Reading a Nanobody Interface on a Phage Tail Terminator: Worked Problems

The surface to be covered is a stretch of β-strands edged by loops, on a tail terminator protein from an unclassified member of the Caudoviricetes, the tailed phages. It mixes greasy patches with positively charged and polar ones, so a binder must answer several kinds of chemistry at once. The binder here is a nanobody, which reaches the target through three loops, CDR1, CDR2 and CDR3. All structures and rankings below are computed by a prediction model, and no experiment has tested them.

Target, the tail terminator (possibly one domain of it): MTAPTITAIRENTEDATLGVLPYEIEIRGQFEPSVKVVRTMDLETGSMSVSVQTPVADGKPLLSLSAMDQVARRILPGARVLMSSKAHGAVKRRIYAADSH
Starting nanobody: QVQLVESGGGLVQPGGSLRLSCAASGFLFSFADMNWYRQVPGQGLEWVTSIDSFGATSYADSVKGRFTVSRDNPKSTVSLQMNSLKPEDTGVYYCMADQWYRPGRKHWGQGTQVTVSS

Predicted complex (target, then binder):
Amino acid sequence: MTAPTITAIRENTEDATLGVLPYEIEIRGQFEPSVKVVRTMDLETGSMSVSVQTPVADGKPLLSLSAMDQVARRILPGARVLMSSKAHGAVKRRIYAADSH
Amino acid sequence: QVQLVESGGGLVQPGGSLRLSCAASGFLFSFADMNWYRQVPGQGLEWVTSIDSFGATSYADSVKGRFTVSRDNPKSTVSLQMNSLKPEDTGVYYCMADQWYRPGRKHWGQGTQVTVSS
Repeated sequence: MTAPTITAIRENTEDATLGVLPYEIEIRGQFEPSVKVVRTMDLETGSMSVSVQTPVADGKPLLSLSAMDQVARRILPGARVLMSSKAHGAVKRRIYAADSH
Repeated sequence: QVQLVESGGGLVQPGGSLRLSCAASGFLFSFADMNWYRQVPGQGLEWVTSIDSFGATSYADSVKGRFTVSRDNPKSTVSLQMNSLKPEDTGVYYCMADQWYRPGRKHWGQGTQVTVSS
């Protein structure tokens, strides 16, 4: 089984709220709603972060950790992992921020 | 502005059923983990059930097999089906949203009263 190929990363401005911009992810040309991606701005400091969540089945995340990193860095260049959840239950989550701020 | 509004509480006889609903607005509902808590008379605040952003559920031992949590992301609602109700289920039930992508961003509803009494 080959790793999923991410074919698009698009802003979802229709569902945006103040300081929160969700993204839509396509894998092999198909929108993958089980992958959750959001860019968040701290309204007091202007600091930006990206959060990525992927489903996990049988201990295997749908997005590899490197694929999660690639998505995050495409949205926020220079982003580094701030938090990474253990792959417990149904999801793996990572929060990214750019240190150059 | 984040709002969570619970409804569906009431008075019911032991063995009866109620369906609670939580209507959410002002945040990215489909990304949030949703929770039900209750304040039982003579006890502190008690976690009842959770449903994460994928729909995975977990339950307190005291309610397993009797309560079912569900969410409807297009309608931004969380529901709690409560069956085989007991007097010890009496309390104020609160919906709580956890915006995991914003640590410390928990939001609470006002609560809805459930009373199980003969």

Residues are counted sequentially along each chain, so the nanobody numbers may differ from antibody schemes. In the starting model, CDR1 places Leu28 on the target's Pro22, Phe31 across Pro22, Lys36, Val37 and Val38, and Asp33 in a salt bridge with Arg93. In CDR2, Ser53 hydrogen-bonds to the target's Gln53, and Phe54 packs on Ser34, Pro55, Ala90 and Val91. In CDR3, Trp100 covers Ser51, Gln53 and Arg93, Tyr101 sits on Val20 and Val38, and Arg102 packs on Val20 while its side chain hydrogen-bonds to the backbone of Leu18. Each candidate below is compared with the reference, meaning the best design so far.

Problem. A candidate carries F27N/F31V/Y101N. In the reference, Phe27 only grazes the target's Thr17, while Phe31 and Tyr101 lie on the greasy strand residues around Val38. What happens when both aromatic rings in the middle are replaced by smaller side chains?

Solution. The candidate ranks far below the reference, which stays unchanged. The model no longer settles on a trustworthy placement, so there are no new contacts to read. A likely reason is lost surface: Val and Asn cover much less of the greasy strand than Phe and Tyr do. The three substitutions cannot be separated.

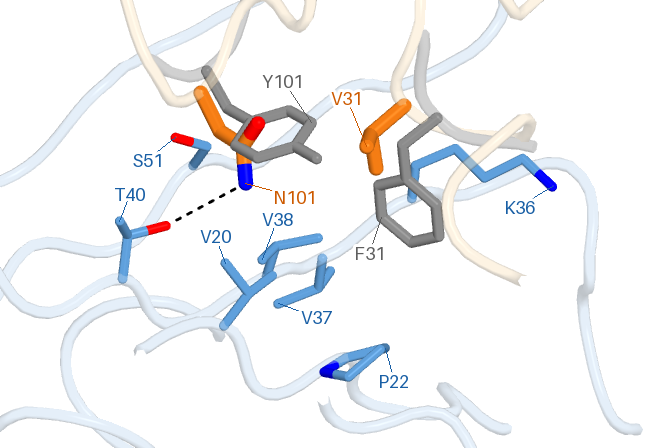
F31V and Y101N in close-up, with the old side chains gray, the new ones orange and target residues including Pro22, Val37 and Val38 blue. Here and below, any dashes link polar atoms that lie close in one sampled model; some don't hold up in repeat predictions, and the text doesn't count them.

Problem. The next candidate is S53F/Y101G. The binder's Ser53 hydrogen-bonds to the target's Gln53, and Tyr101 packs on Val20 and Val38. Can a large ring at 53 make up for having no side chain at 101?

Solution. It scores far below the reference, and the binder's position becomes too uncertain to interpret. Gly101 has nothing to lay over the two valines, which probably contributes, though the change at 53 may matter just as much.

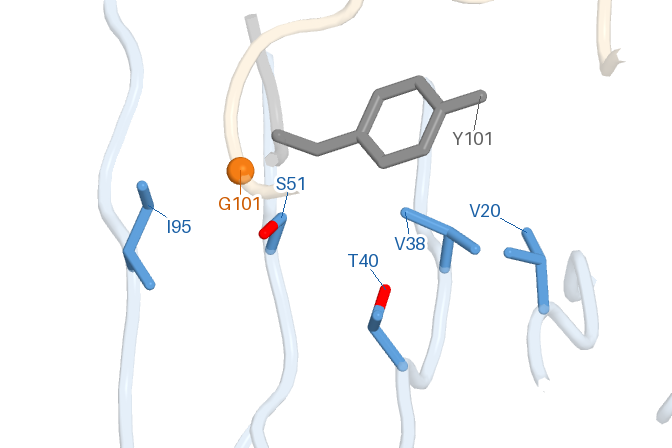
Y101G laid onto the earlier design's pose, near target residues Val20, Val38 and Thr40.

Problem. Now take F27I/F31Y. Phe27 has only its slight touch on Thr17, and Phe31 spans Pro22, Lys36, Val37 and Val38. Does it matter that Tyr adds a hydroxyl to the ring at 31?

Solution. The candidate ranks level with the reference, which is kept. Tyr31 still packs on Pro22, Lys36 and Val38, though not on Val37, Ile27 has no steady contact, and Trp100 gains packing on the target's Val52. The inference is that an aromatic ring at 31 does most of the work, with or without the hydroxyl.

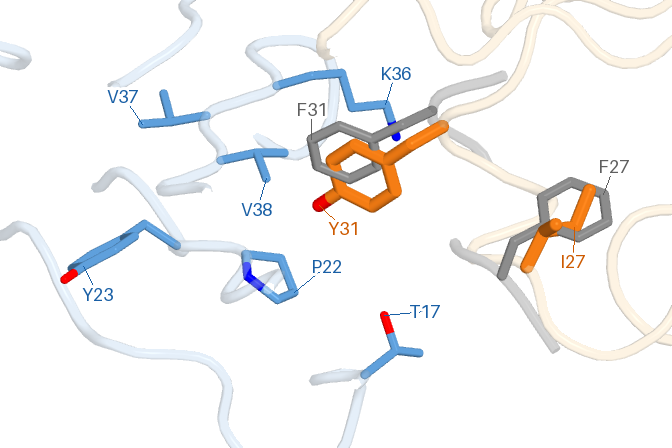
F27I and F31Y in close-up, with target residues Thr17, Pro22, Lys36 and Val38.

Problem. Consider S30T/F31M/D33E. Ser30 lightly touches Lys36, Phe31 covers the greasy strand, and Asp33 pairs with Arg93. Each new residue resembles the old one in character. Is resemblance enough?

Solution. This one ranks lower, and its pose is not reliable enough to yield contacts. Glu keeps the negative charge of Asp but is longer, and Met is greasy but has no ring, so either could fit less well. Which of the three is responsible remains open.

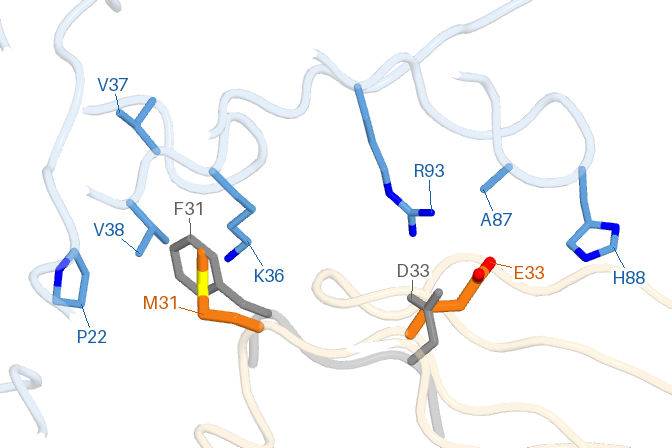
F31M and D33E in close-up, with target residues Pro22, Lys36, Val38 and Arg93.

Problem. The candidate L28I/F54M swaps two greasy residues for two others. Leu28 rests on Pro22, and Phe54 packs on Ser34, Pro55, Ala90 and Val91. How much does the exact shape matter here?

Solution. The two designs score about the same, and the reference stands. Ile28 still packs on Pro22. Met54 keeps only faint contact with Gln53 and Pro55, Phe31 loses its packing on Pro22, and Pro103 gains Ile95. That so much contact at 54 can go at no clear cost suggests the Phe ring there was contributing little.

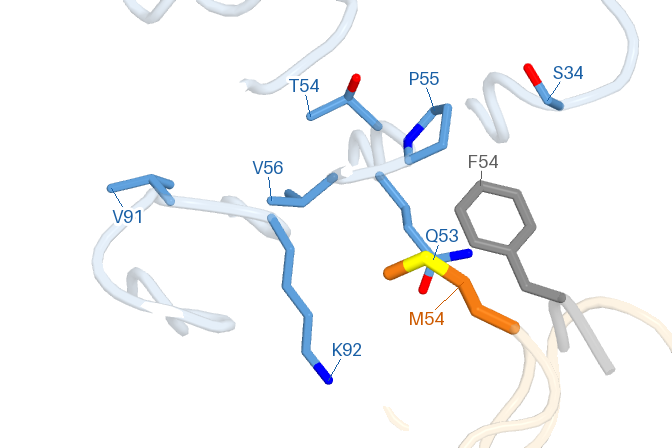
F54M in close-up, with target residues Ser34, Gln53, Pro55 and Val91.

Problem. Position 54 returns in F54W/Q99E. Phe54 has the contacts just described, and Gln99 has no steady contact with the target. What might a larger ring that also carries a polar N–H bring?

Solution. The candidate scores above the reference and replaces it, so Trp54 and Glu99 are carried forward. The Trp54 side chain hydrogen-bonds to the backbone of Ser34 and packs on Ser34, Gln53, Thr54, Pro55 and Lys92. Glu99 still touches nothing steadily, and Pro103 now packs on Ile95. The added polar contact at 54 is a plausible source of the gain, but Glu99 came with it.

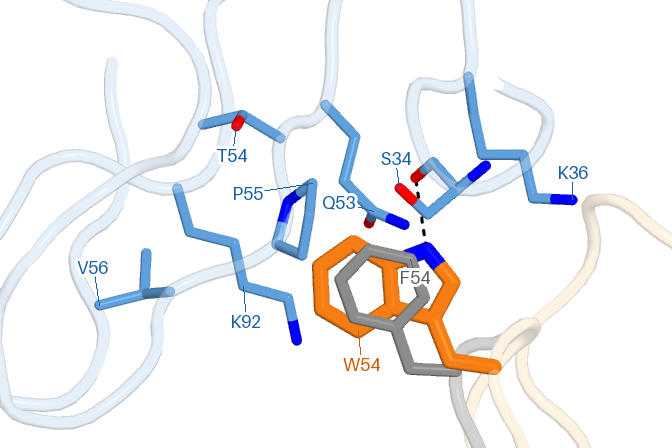
F54W in close-up, with target residues Ser34, Gln53, Pro55 and Lys92.

Problem. S53R/Y101D puts charge at two central positions. Ser53 holds its hydrogen bond to the target's Gln53, and Tyr101 lies on Val20 and Val38. Can charged side chains take over?

Solution. The design falls far below the reference, with no dependable pose. Asp101 would set a negative charge against two valines, a poor match that may explain part of the drop. The effect of Arg53 cannot be told apart from it.

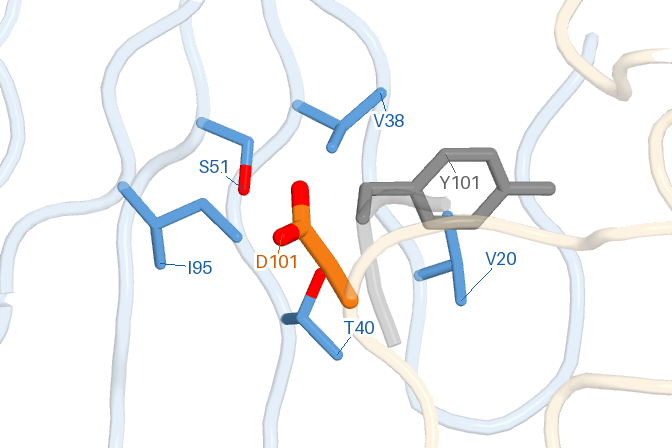
Y101D laid onto the earlier design's pose, near target residues Val20, Val38 and Thr40.

Problem. In Y101I/R102H, a greasy but ringless residue replaces Tyr101 on the valines. Beside it, Arg102 packs on Val20 and Thr40 and hydrogen-bonds to the backbone of Leu18. Is greasiness alone enough at 101?

Solution. The candidate ranks far lower, and the model cannot place it with confidence. Ile offers less surface than Tyr, and His is shorter than Arg, so reach may be lost at both positions. The pair leaves the shares unknown.

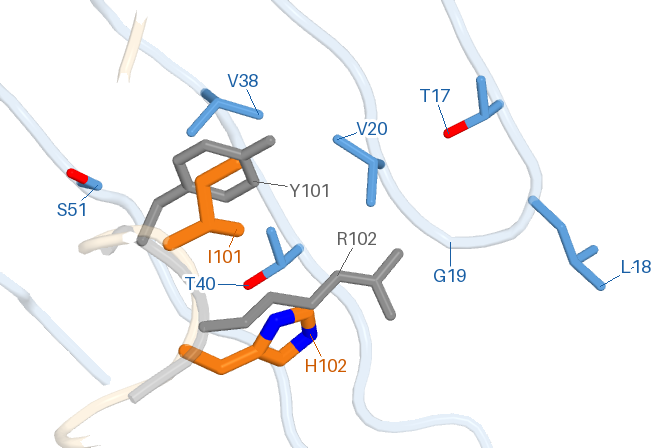
Y101I and R102H in close-up, with target residues Leu18, Val20, Val38 and Thr40.

Problem. S30Q/Y101F keeps the ring at 101 and removes only its hydroxyl. Ser30 still just brushes Lys36. Is the ring sufficient?

Solution. The candidate scores below the reference, though not by the widest margins seen so far. Phe101 packs on Val20 and Val38 just as Tyr101 did, and Gln30 lightly touches Asp15 instead. The visible losses are at Trp54, which gives up its hydrogen bond to Ser34 and its packing on Gln53 and Thr54. Those losses fit the lower rank, but the contacts do not show which substitution caused them.

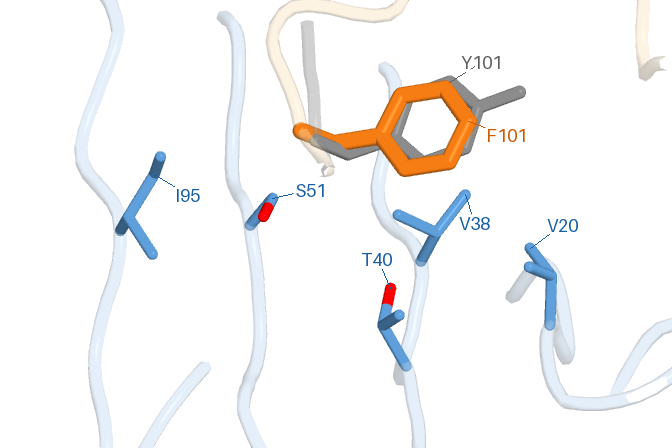
Y101F in close-up, with target residues Val20, Val38 and Thr40.

Problem. F27Y/W54N trades the large Trp54, with its hydrogen bond and broad packing, for a small polar residue. Phe27 still only grazes Thr17. Is the broad contact worth more than compactness?

Solution. The candidate ranks far above the reference and takes its place, carrying Tyr27 and Asn54 forward. The Asn54 side chain still hydrogen-bonds to the backbone of Ser34 and packs on that residue, but the other Trp54 contacts are gone. Arg102 also loses its hydrogen bond to Leu18 and its packing on Thr40. Fewer contacts do not explain so large a gain; at most, a small polar side chain seems to suit Ser34. Tyr27 touches Thr17 as slightly as before.

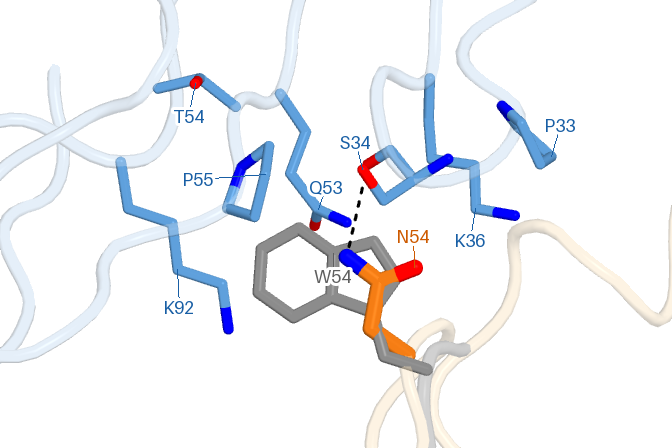
W54N in close-up, with target residues Ser34, Lys36, Gln53 and Pro55.

Problem. L28G/F31R alters two neighbors in CDR1. Leu28 packs on Pro22, and Phe31 covers Pro22, Lys36, Val37 and Val38. What becomes of this greasy pair?

Solution. The result sits far below the reference, without a credible pose. Arg31 would bring positive charge toward Lys36, which is also positive, while Gly28 has no side chain to pack. Either could hurt, and the candidate does not separate them.

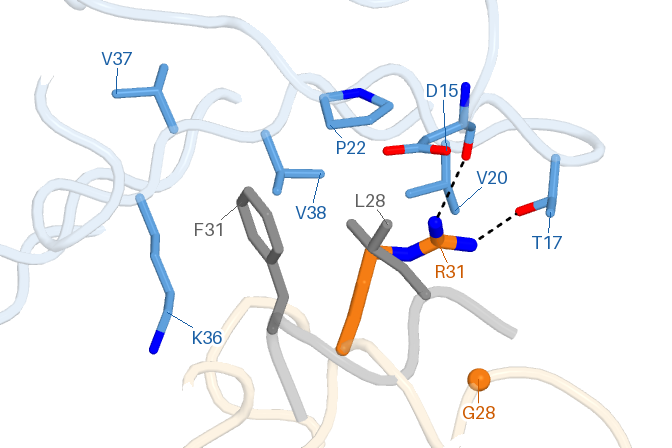
L28G and F31R in close-up, with target residues Pro22, Lys36, Val37 and Val38.

Problem. S30R/A56E/P103S works mostly at the edges. Ser30 brushes Lys36, Ala56 has no steady contact, and Pro103 packs on Met83 and Ile95. Can new polar groups repay the loss of a greasy contact?

Solution. The candidate ranks higher and becomes the reference, so Arg30, Glu56 and Ser103 are kept. Arg30 forms a salt bridge with Asp15, although it also lies near the like-charged Lys36. Glu56 hydrogen-bonds to His88, and Asn54 gains a hydrogen bond to Lys36. Ser103 has no steady contact. The new polar pairings probably outweigh the lost packing, but the three changes were tried only together.

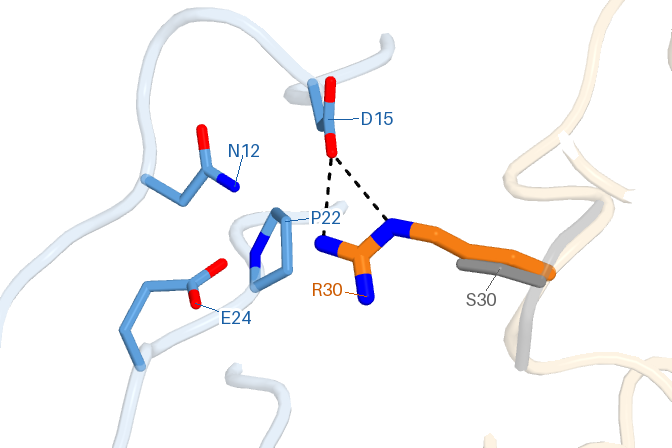
S30R in close-up, with target residues Asn12, Asp15 and Pro22.

Problem. In S53K/R102Y, Ser53 again starts with its hydrogen bond to the target's Gln53. Arg102 now packs on Val20 alone. Could a long charged residue and a ring serve as well?

Solution. They score far below the reference, and no reliable contacts can be read. Lys is much bulkier than Ser, so crowding at 53 is one possible reason, with R102Y an equal suspect.

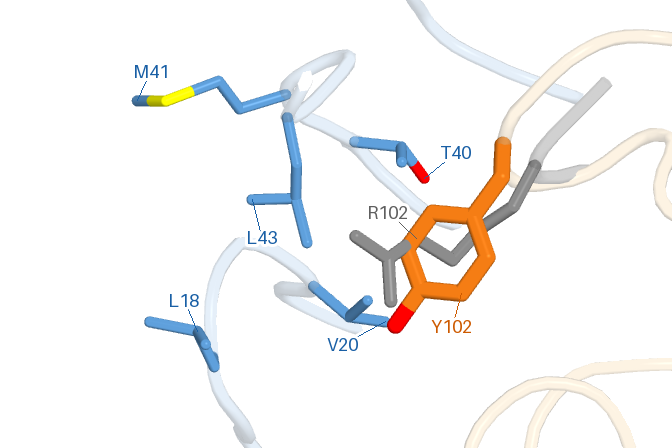
R102Y in close-up, with target residues Leu18, Val20 and Thr40.

Problem. D33S/N54E/Y101K changes one residue in each loop. Asp33 pairs with Arg93. Asn54 bonds to the Ser34 backbone and to Lys36. Tyr101 packs on Val38, and its own backbone hydrogen-bonds to Thr40. Which features can be spared?

Solution. The candidate ranks far lower, with the binder's placement unresolved. Ser33 has no charge with which to answer Arg93, a probable loss, but the other two substitutions may weigh as much.

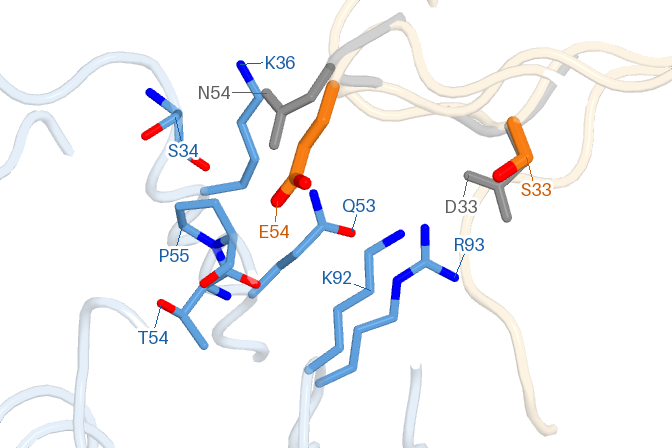
D33S and N54E laid onto the earlier design's pose, near target residues Ser34, Lys36 and Arg93.

Problem. L28H/W100Y/R102W touches three packing positions. Leu28 rests on Val20 and Pro22, Trp100 on Ser51, Gln53 and Arg93, and Arg102 on Val20. Can one aromatic residue stand in for another at 100?

Solution. As a set, the substitutions drop the design far below the reference, and the pose is lost. Tyr has a smaller ring system than Trp and may cover less of this patch. The trio does not reveal how much that counts.

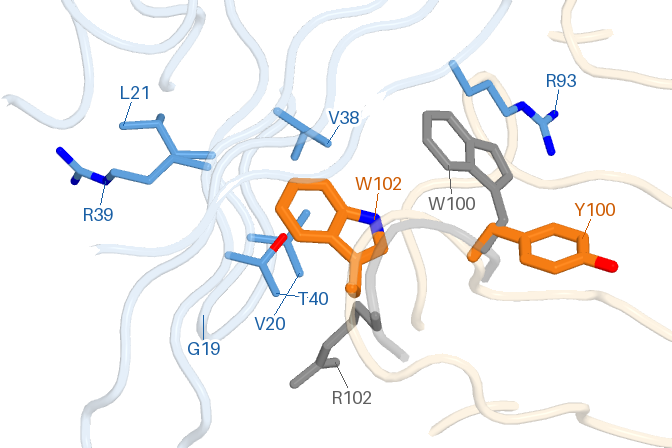
W100Y and R102W laid onto the earlier design's pose, near target residues Val20, Val38 and Arg93.

Problem. L28H comes back with Y101F. Leu28 still packs on Val20 and Pro22; Tyr101 packs on Val38 and bonds through its backbone to Thr40. Does the milder partner at 101 rescue His28?

Solution. It does not: the candidate ranks far below the reference, again without a usable pose. His is more polar than Leu and so probably a poorer match for Val20 and Pro22, though Phe101 may share the blame.

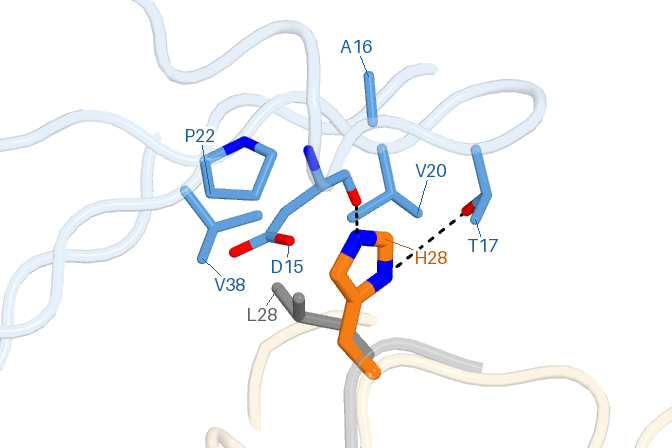
L28H in close-up, with target residues Asp15, Val20 and Pro22.

The best design overall is therefore the reference set by S30R/A56E/P103S, which also carries Tyr27, Asn54 and Glu99. It ranks far above the starting nanobody, and its modelled interface is confident.

Final nanobody: QVQLVESGGGLVQPGGSLRLSCAASGYLFRFADMNWYRQVPGQGLEWVTSIDSNGETSYADSVKGRFTVSRDNPKSTVSLQMNSLKPEDTGVYYCMADEWYRSGRKHWGQGTQVTVSS

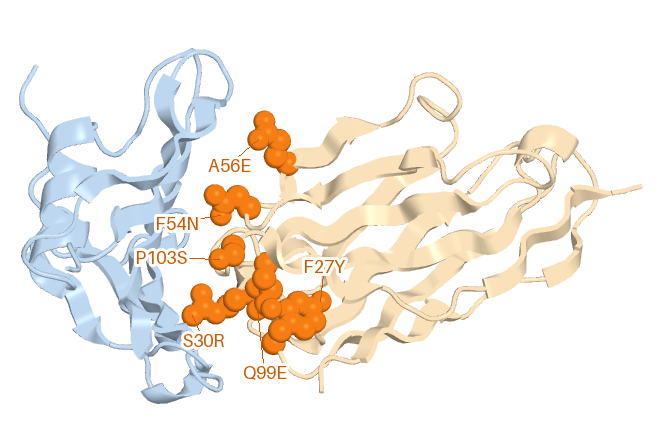
The whole final complex, with the target pale blue, the binder pale orange and the side chains that differ from the start shown as orange spheres.

What does this target want from a binder? The predictions favor a greasy, ring-bearing center. At 31, Phe and Tyr hold up, while candidates with Val, Met or Arg rank lower. At 101, Tyr is the best residue tried; Asn, Gly, Asp, Ile and Lys all appear in candidates that rank far lower, and Phe in two that also fall short. At 28, Leu or Ile suits Val20 and Pro22, whereas Gly and His appear only in poor candidates. Trp100 and Arg102 are best kept, though their replacements were never tested alone.

Around that center, the predictions favor matched polar groups: Asp33 facing Arg93, a small Ser53 beside the target's Gln53, and a compact Asn54 at Ser34 and Lys36. At the edges, Arg30 can pair with Asp15 and Glu56 with His88. What to avoid is charge or missing bulk over the valines, and large side chains at 53. Most substitutions came in company, so these are leanings for single positions, not proofs. Position 54 adds a caution: more contact does not always mean a higher predicted rank.